# Nanobody substitutions against the Arabidopsis F-box protein At1g48060

The target is the F-box protein At1g48060 from Arabidopsis thaliana.

Target sequence: MKPQEEEEKNENMARKRSKSSSSLSIPLDIATDIFLRLPAKSVVRFSCVAKHWSSITTAPYFTNSFETRPNLLFFFKEADRFFVVTVPKPNRRPNESVSHTSSQILDSYQTPYPKHSCFTIKTESVHGLICFQRGTKPIVWNPTMRKFKPLRKPDKSWESLTVFLGYDPLERTHKVVAMPCDKASDECRILTLGSADQESWRTVKTNYKHHPSRGNRKNNYGPCRCINGVLYYLAEIDRHRLIGKFAFLGHSNVKNSLPMWVLEGEKKGEWSTYNFLPLSHYDRRLEFHFKLIGITNDGELIYVPNTVFKTFEVIYIDPIRKTFSLVKYEGVADKGFRQRNGLGEDKPLRGIQYSPNHVETLLSL

Starting nanobody (VHH) sequence, numbered sequentially rather than by an antibody scheme: DVQLVESGGGLVQPGGSLRLSCVASGFFFDWYSMGWVRQAPGKGLEWVSEISYRGEKSYADSVKGRFAISRDNAKNTLYLQMNRLKPEDTAVYYCAALPEITIEGEMTFDYAGQGTQVTVSS

Modelled complex:
Amino acid sequence: MKPQEEEEKNENMARKRSKSSSSLSIPLDIATDIFLRLPAKSVVRFSCVAKHWSSITTAPYFTNSFETRPNLLFFFKEADRFFVVTVPKPNRRPNESVSHTSSQILDSYQTPYPKHSCFTIKTESVHGLICFQRGTKPIVWNPTMRKFKPLRKPDKSWESLTVFLGYDPLERTHKVVAMPCDKASDECRILTLGSADQESWRTVKTNYKHHPSRGNRKNNYGPCRCINGVLYYLAEIDRHRLIGKFAFLGHSNVKNSLPMWVLEGEKKGEWSTYNFLPLSHYDRRLEFHFKLIGITNDGELIYVPNTVFKTFEVIYIDPIRKTFSLVKYEGVADKGFRQRNGLGEDKPLRGIQYSPNHVETLLSL
Amino acid sequence: DVQLVESGGGLVQPGGSLRLSCVASGFFFDWYSMGWVRQAPGKGLEWVSEISYRGEKSYADSVKGRFAISRDNAKNTLYLQMNRLKPEDTAVYYCAALPEITIEGEMTFDYAGQGTQVTVSS
Repeated sequence: MKPQEEEEKNENMARKRSKSSSSLSIPLDIATDIFLRLPAKSVVRFSCVAKHWSSITTAPYFTNSFETRPNLLFFFKEADRFFVVTVPKPNRRPNESVSHTSSQILDSYQTPYPKHSCFTIKTESVHGLICFQRGTKPIVWNPTMRKFKPLRKPDKSWESLTVFLGYDPLERTHKVVAMPCDKASDECRILTLGSADQESWRTVKTNYKHHPSRGNRKNNYGPCRCINGVLYYLAEIDRHRLIGKFAFLGHSNVKNSLPMWVLEGEKKGEWSTYNFLPLSHYDRRLEFHFKLIGITNDGELIYVPNTVFKTFEVIYIDPIRKTFSLVKYEGVADKGFRQRNGLGEDKPLRGIQYSPNHVETLLSL
Repeated sequence: DVQLVESGGGLVQPGGSLRLSCVASGFFFDWYSMGWVRQAPGKGLEWVSEISYRGEKSYADSVKGRFAISRDNAKNTLYLQMNRLKPEDTAVYYCAALPEITIEGEMTFDYAGQGTQVTVSS
């Protein structure tokens, strides 16, 4: 029996059982608790087979409470397909200073991509959503629900812009923030994601005329973070940099250390600098083949490969515990994965984009 | 300063063989993934083959089974054995350190040589 036929048979049997099993129903609060512990793809599948399960999983309480552990999302384009893979963050290793382990992927899929999109200019993953742009048109992506949503241009007269993605924990909504990036402005555009009838840009005035820091072709966006509903980003006013409230991985002129600037006490605006061992401390060759892409919510540095040949490995460094973990993820870039996805067996994978701290969200775009 | 010097190109008949060499200096050769890219007349750069710093070999579909990449870290030398050459293999072949193709299809690399001409014609 083919896997697809077996899945269809199981869905039909579940549908039949739910219609005829009035005497064996599960209490609502128990069913809710069970569903909150499942992977997002399982929740979606179950919500398709029974109306009462769909009513549980689509209710605001459920979608606001549903949360998975943060994972590492990565994606790349090959031909006209967009490949998406999620891998788990490794478990903590309290007594090992250096470890090499293996892990399995959590999920992978492919999808047609929005044509003419630039996936190298993207936000961090914020509560399960990623935003990127095609020119001056923002595109919101929910990797869990496998949906892309193009947004209206924030301003038809802007020739360039920077997009930020934030999450307001009080409203429990995502906000897309757009600013022009080729001139200073004391206005920005904000769009609140949610129901379809609330998706218009509004103008918000800032306290300063500024613009986000410009990047080069590989860094067309400035660093930003959303922390407790506050968007932090780098900005410029008349060639002088202003640093907003930001904890970010810095660029250092000192090759034997990795600086991290941390904002101490939000009210005082004080910054502390912490220096940690760079990747070259562990193996000097790794710094040429791995790049730092961010920090986990647990404070671990994440290094990913620039090019993936036949093995996919990710390095996690805990700078406080001084641990080094190399994790080989099975089911990525190997022969089986390449055959299932119609990829060449010998061509290395390149142009891979990574999003750490990705959580699954059931938010409907 | 960094140098990559290619040699071994030339004129060859279809079905013939050539062996390209690239001698590197000015950097720690064994720390780098190395590769060959080529540019046919009037065309853009095409990735041909690569060998990682750990010795993993990879090839473009158009050359797989005919070309063999290797490296000698003691001599700081990269090689490309080209067998059963075809007229479509005619190009300038460049030795490159850390070749990368962006998601937009752009070829980038840390270092590249000046190239060696390979011409396959009767």

All structures and binding effects described here are computed predictions, not measurements.

## Trial 1: P99Q

With P99Q, the nanobody is expected to bind about as well as the starting design. Binder position 99 exchanges a backbone hydrogen bond to target R350 for glutamine packing against target F288 and a hydrogen bond to its backbone. Nearby contacts also shift, and the gains and losses may offset one another. The starting design remains the parent sequence.

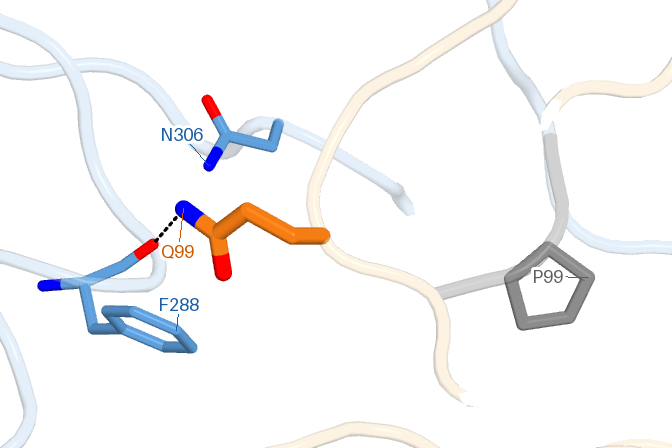
P99Q with target F288 and N306, the old binder overlaid on the new pose, showing the old side chain in gray, the new one in orange and target residues in blue. These views use one predicted model apiece and draw its polar contacts as dashes; the text goes by what most predictions agree on, which may be fewer bonds.

## Trial 2: W31M/S58I

W31M/S58I is expected to be a much weaker binder and is set aside. In the parent sequence, W31 lies against target R284, R285 and F288, while binder S58 meets target D346 and P348. The variant cannot be placed reliably on the target, so its contacts explain nothing, and neither substitution can be singled out.

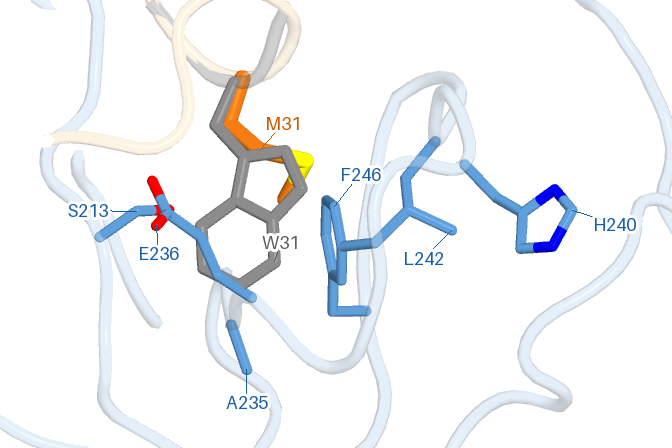
W31M with target S213, A235, E236, H240, L242 and F246, the old binder overlaid on the new pose.

## Trial 3: W31E/I103Y

A weaker binder is expected from W31E/I103Y, leaving the parent sequence unchanged. The pair replaces an aromatic ring with a carboxylate and enlarges binder I103, which touches target T120. Glutamate might seem suited to target R284 and R285, but the modelled pose is too uncertain to show such pairing or to apportion the loss.

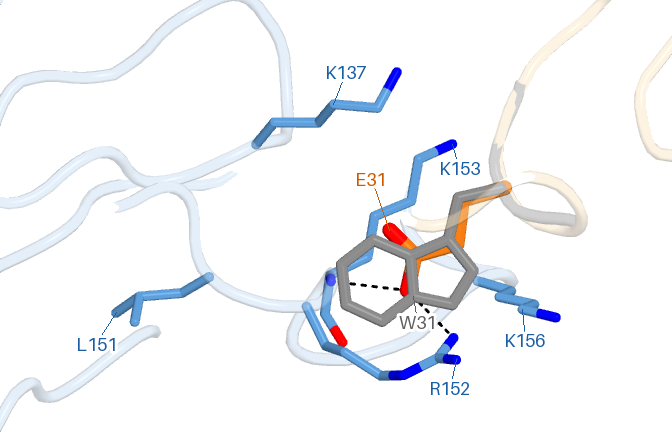
W31E with target K137, L151, R152, K153 and K156, the old binder overlaid on the new pose.

## Trial 4: E50D/S58G

E50D/S58G is expected to be a much stronger binder and becomes the parent sequence. Binder D50, one methylene shorter than glutamate, keeps the salt bridge to target R350 and the contact with target F309. Binder G58 only grazes target D346 and P348, against which serine rests in the starting design.

Elsewhere, binder Y59 gains a backbone-to-backbone hydrogen bond with target D346, binder W47 reaches target R350, and binder S33 hydrogen-bonds to target H289. The pair may let the nanobody seat better against this target loop, although the individual contributions are not separated.

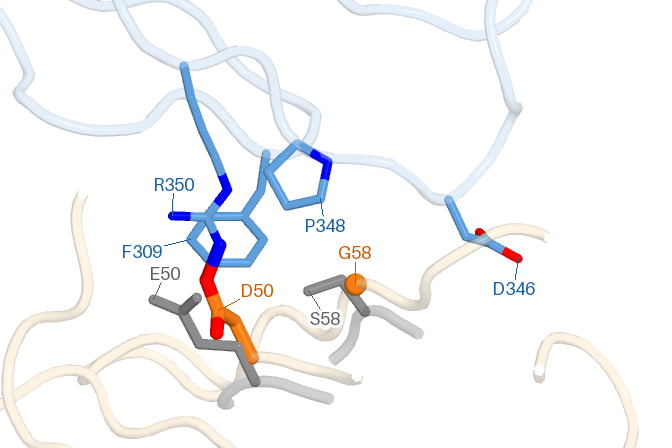
E50D/S58G with target F309, D346, P348 and R350.

## Trial 5: D50E/Y53I

Combining D50E with Y53I gives what is expected to be a far weaker binder, and neither substitution is kept. One lengthens the acid paired with target R350, and the other removes a ring that meets target R285 and H289 in the starting design. No dependable pose emerges. The result fits a preference for aspartate at binder position 50, but Y53I could equally be responsible.

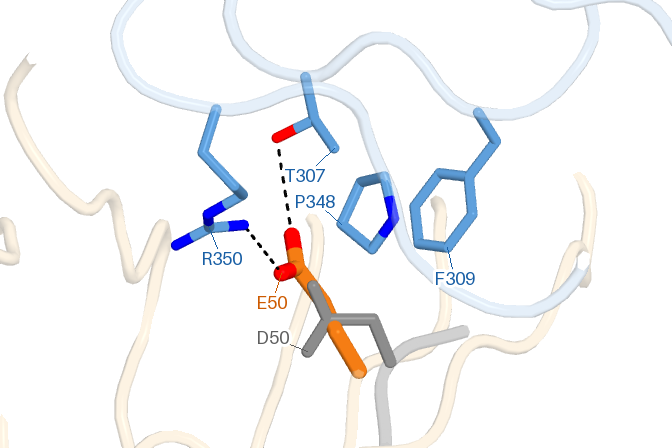
D50E with target T307, F309, P348 and R350.

## Trial 6: Y59N

The Y59N variant is expected to be a much weaker binder, so tyrosine stays. In the parent sequence, Y59 rests against target D346, and their backbones share a hydrogen bond. Asparagine could in principle make the same bond, which suggests that the aromatic side chain matters, for packing or for local shape. The variant's placement is too uncertain to confirm this.

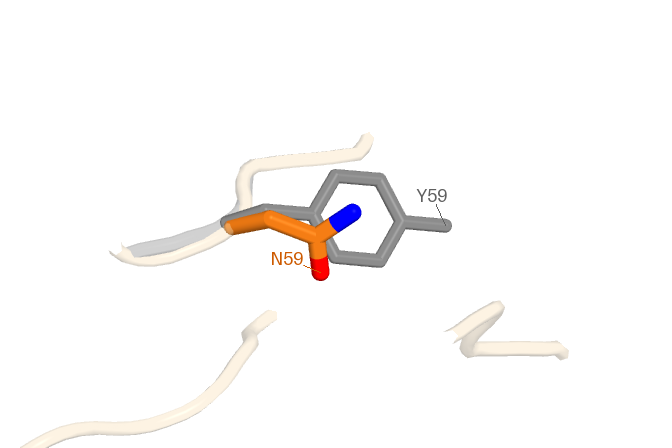
Y59N with the old binder overlaid on the new pose and no target residue near enough to draw.

## Trial 7: E56M

A much weaker binder is also expected from E56M, which is dropped. Binder E56 lies against target F309, a contact that methionine should be chemically able to make, yet the variant has no well-defined binding mode. The lost charge may matter, perhaps because target K310 is nearby, although no salt bridge to it is modelled.

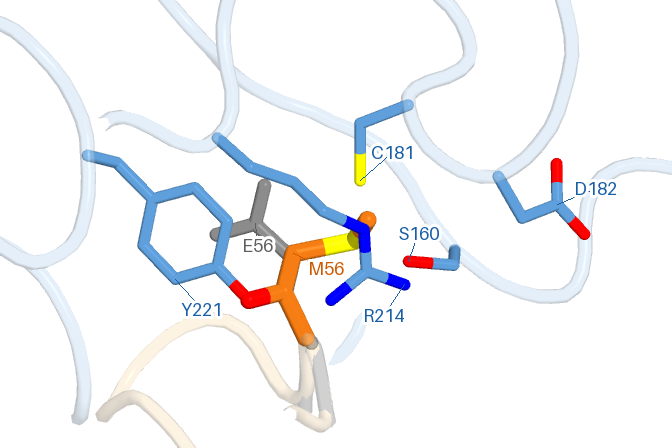
E56M with target S160, C181, D182, R214 and Y221, the old binder overlaid on the new pose.

## Trial 8: W31A

W31A is expected to be a stronger binder and is carried forward. Alanine still touches target R285 and F288, while giving up tryptophan's contact with target R284 and its backbone hydrogen bond to target H289. Binder S33 also loses its bond to that histidine.

In exchange, binder F28 takes over the contact with target R284, and binder Y53 reaches target L286. A small side chain may give its neighbors room to settle against this helix.

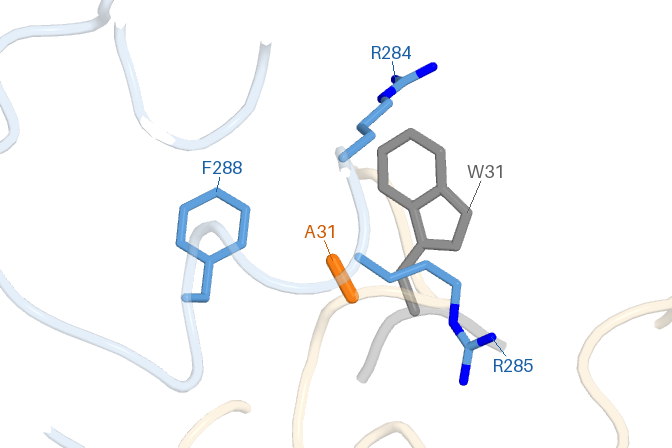
W31A with target R284, R285 and F288.

## Trial 9: P99V

P99V leaves expected binding essentially unchanged and is not adopted. In the current parent sequence, P99 only brushes target T307 and R350. Valine makes a backbone hydrogen bond to target R350, while binder I103 and E104 gain hydrogen bonds involving target K77, F119 and T120. However, binder F28, A31 and Y53 lose their respective contacts with target R284, R285 and L286, which may cancel the benefit.

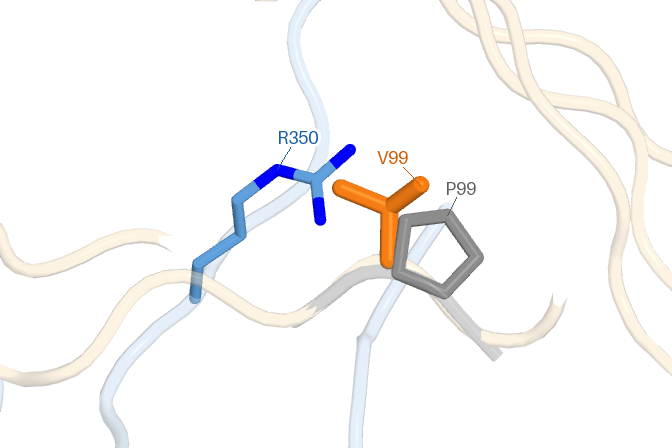
P99V with target R350.

## Trial 10: P99S

With P99S, the nanobody is expected to be a far weaker binder, and the parent sequence stands. Proline's marginal contacts do not explain so large a loss, and the variant yields no trustworthy pose. One possibility is that serine supplies neither the rigidity of proline nor the bulk of valine or glutamine to support this binder loop.

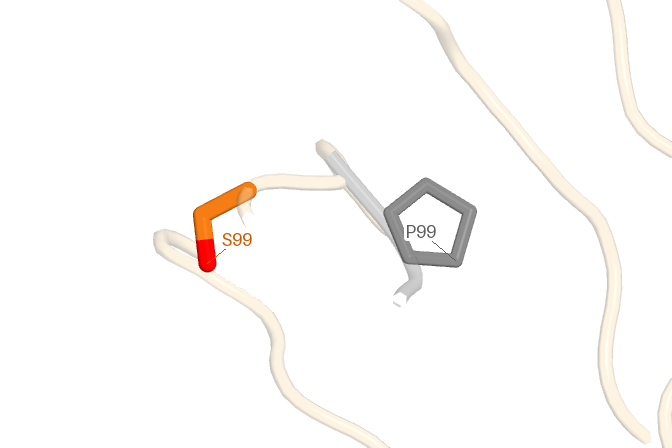
P99S with the old binder overlaid on the new pose and no target residue near enough to draw.

## Trial 11: P99I

A stronger binder is expected from P99I, which enters the parent sequence. Like valine, isoleucine replaces proline's glancing contact with a backbone hydrogen bond to target R350, and binder E104 bonds to the backbone of target F119. Here, however, the contacts with target R284, R285 and L286 survive. Gaining at one patch without losing at the other plausibly distinguishes these two branched residues.

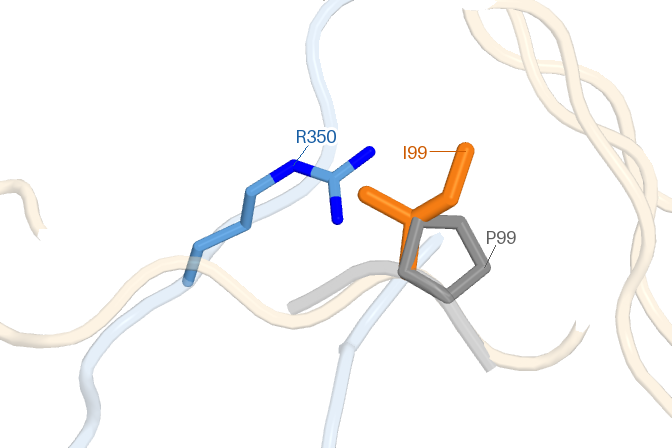
P99I with target R350.

## Trial 12: D50Y

D50Y is expected to be a much weaker binder and is discarded. Binder D50 sits against target F309 and pairs with target R350, whereas tyrosine is neutral and considerably larger. Loss of the salt bridge and crowding are both plausible causes, but there is no reliable model of the complex to distinguish them.

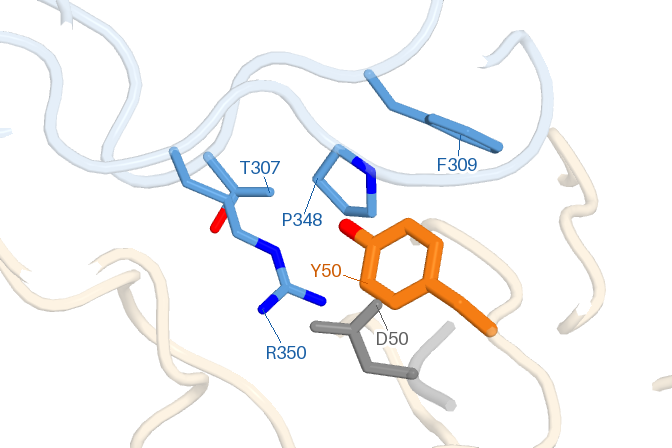
D50Y with target T307, F309, P348 and R350.

## Trial 13: E56F/Y59Q

For E56F/Y59Q, the expectation is a far weaker binder, so the parent sequence is retained. Binder F56 extends its contacts from target F309 to K310 and T311, and binder A31 and S33 gain hydrogen bonds to target H289. Binder Q59 keeps the backbone bond to target D346, but neither it nor binder K64 still packs against that residue.

The added contacts evidently do not compensate. Because single substitutions at both positions also weaken predicted binding, either change could account for the result.

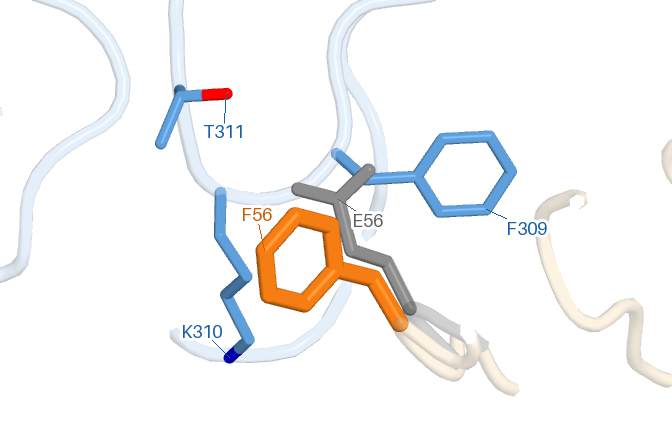
E56F with target F309, K310 and T311.

## Trial 14: G58M

G58M is expected to bind comparably to the parent sequence, which keeps its glycine. Where glycine makes little contact, methionine lies against target F309, K310, D346, K347 and P348. Among other shifts, binder D61 gains a salt bridge with target K347, while binder E100 loses its hydrogen bond to target N306. The site thus appears to accommodate a long, flexible side chain without a net predicted benefit.

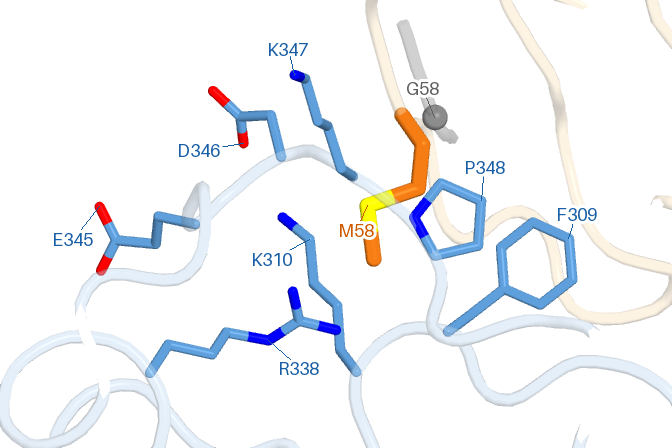
G58M with target F309, K310, R338, E345, D346, K347 and P348.

## Final design: W31A/E50D/S58G/P99I

The best design in the series carries W31A/E50D/S58G/P99I. It is expected to be a much stronger binder than the starting nanobody, and its interface is modelled with confidence.

Final sequence: DVQLVESGGGLVQPGGSLRLSCVASGFFFDAYSMGWVRQAPGKGLEWVSDISYRGEKGYADSVKGRFAISRDNAKNTLYLQMNRLKPEDTAVYYCAALIEITIEGEMTFDYAGQGTQVTVSS

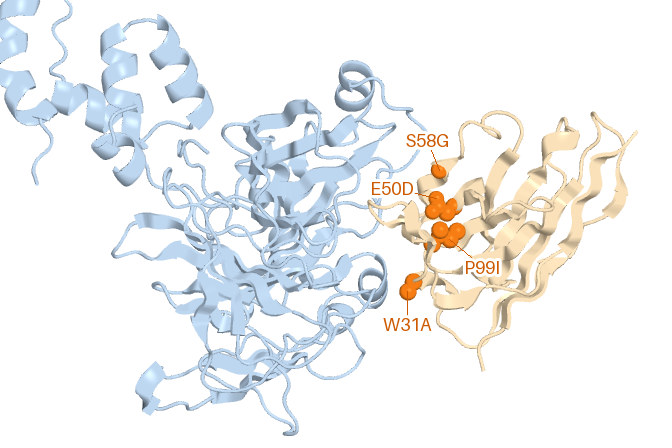
The final complex, with the target in pale blue, the binder in pale orange and the side chains that differ from the start as orange spheres.

The predictions favor a binder that engages the target loops around F309 and D346 to R350 while holding the helix at R284 to H289. Against the loops, they favor an acid at binder position 50 to pair with target R350, with aspartate faring best when introduced alongside binder G58. They also favor glutamate at binder position 56 and tyrosine at 59, while position 58 accepts either glycine or methionine.

Against the helix, the favored arrangement is a small alanine at binder position 31 among the aromatic binder residues F28, Y32 and Y53. Isoleucine is preferred at binder position 99. Further along that loop, binder I103 nestles among target residues including F75, F76 and F119. Binder R54, K64 and E106 form modelled salt bridges with target E313, D346 and R217, respectively, although no trial tests them.

The predictions disfavor tyrosine at binder position 50, methionine at 56, asparagine at 59 and serine at 99. They also argue against adding bulk simply to touch more of the target, since the wider contacts at binder positions 56 and 58 come with no expected gain in binding.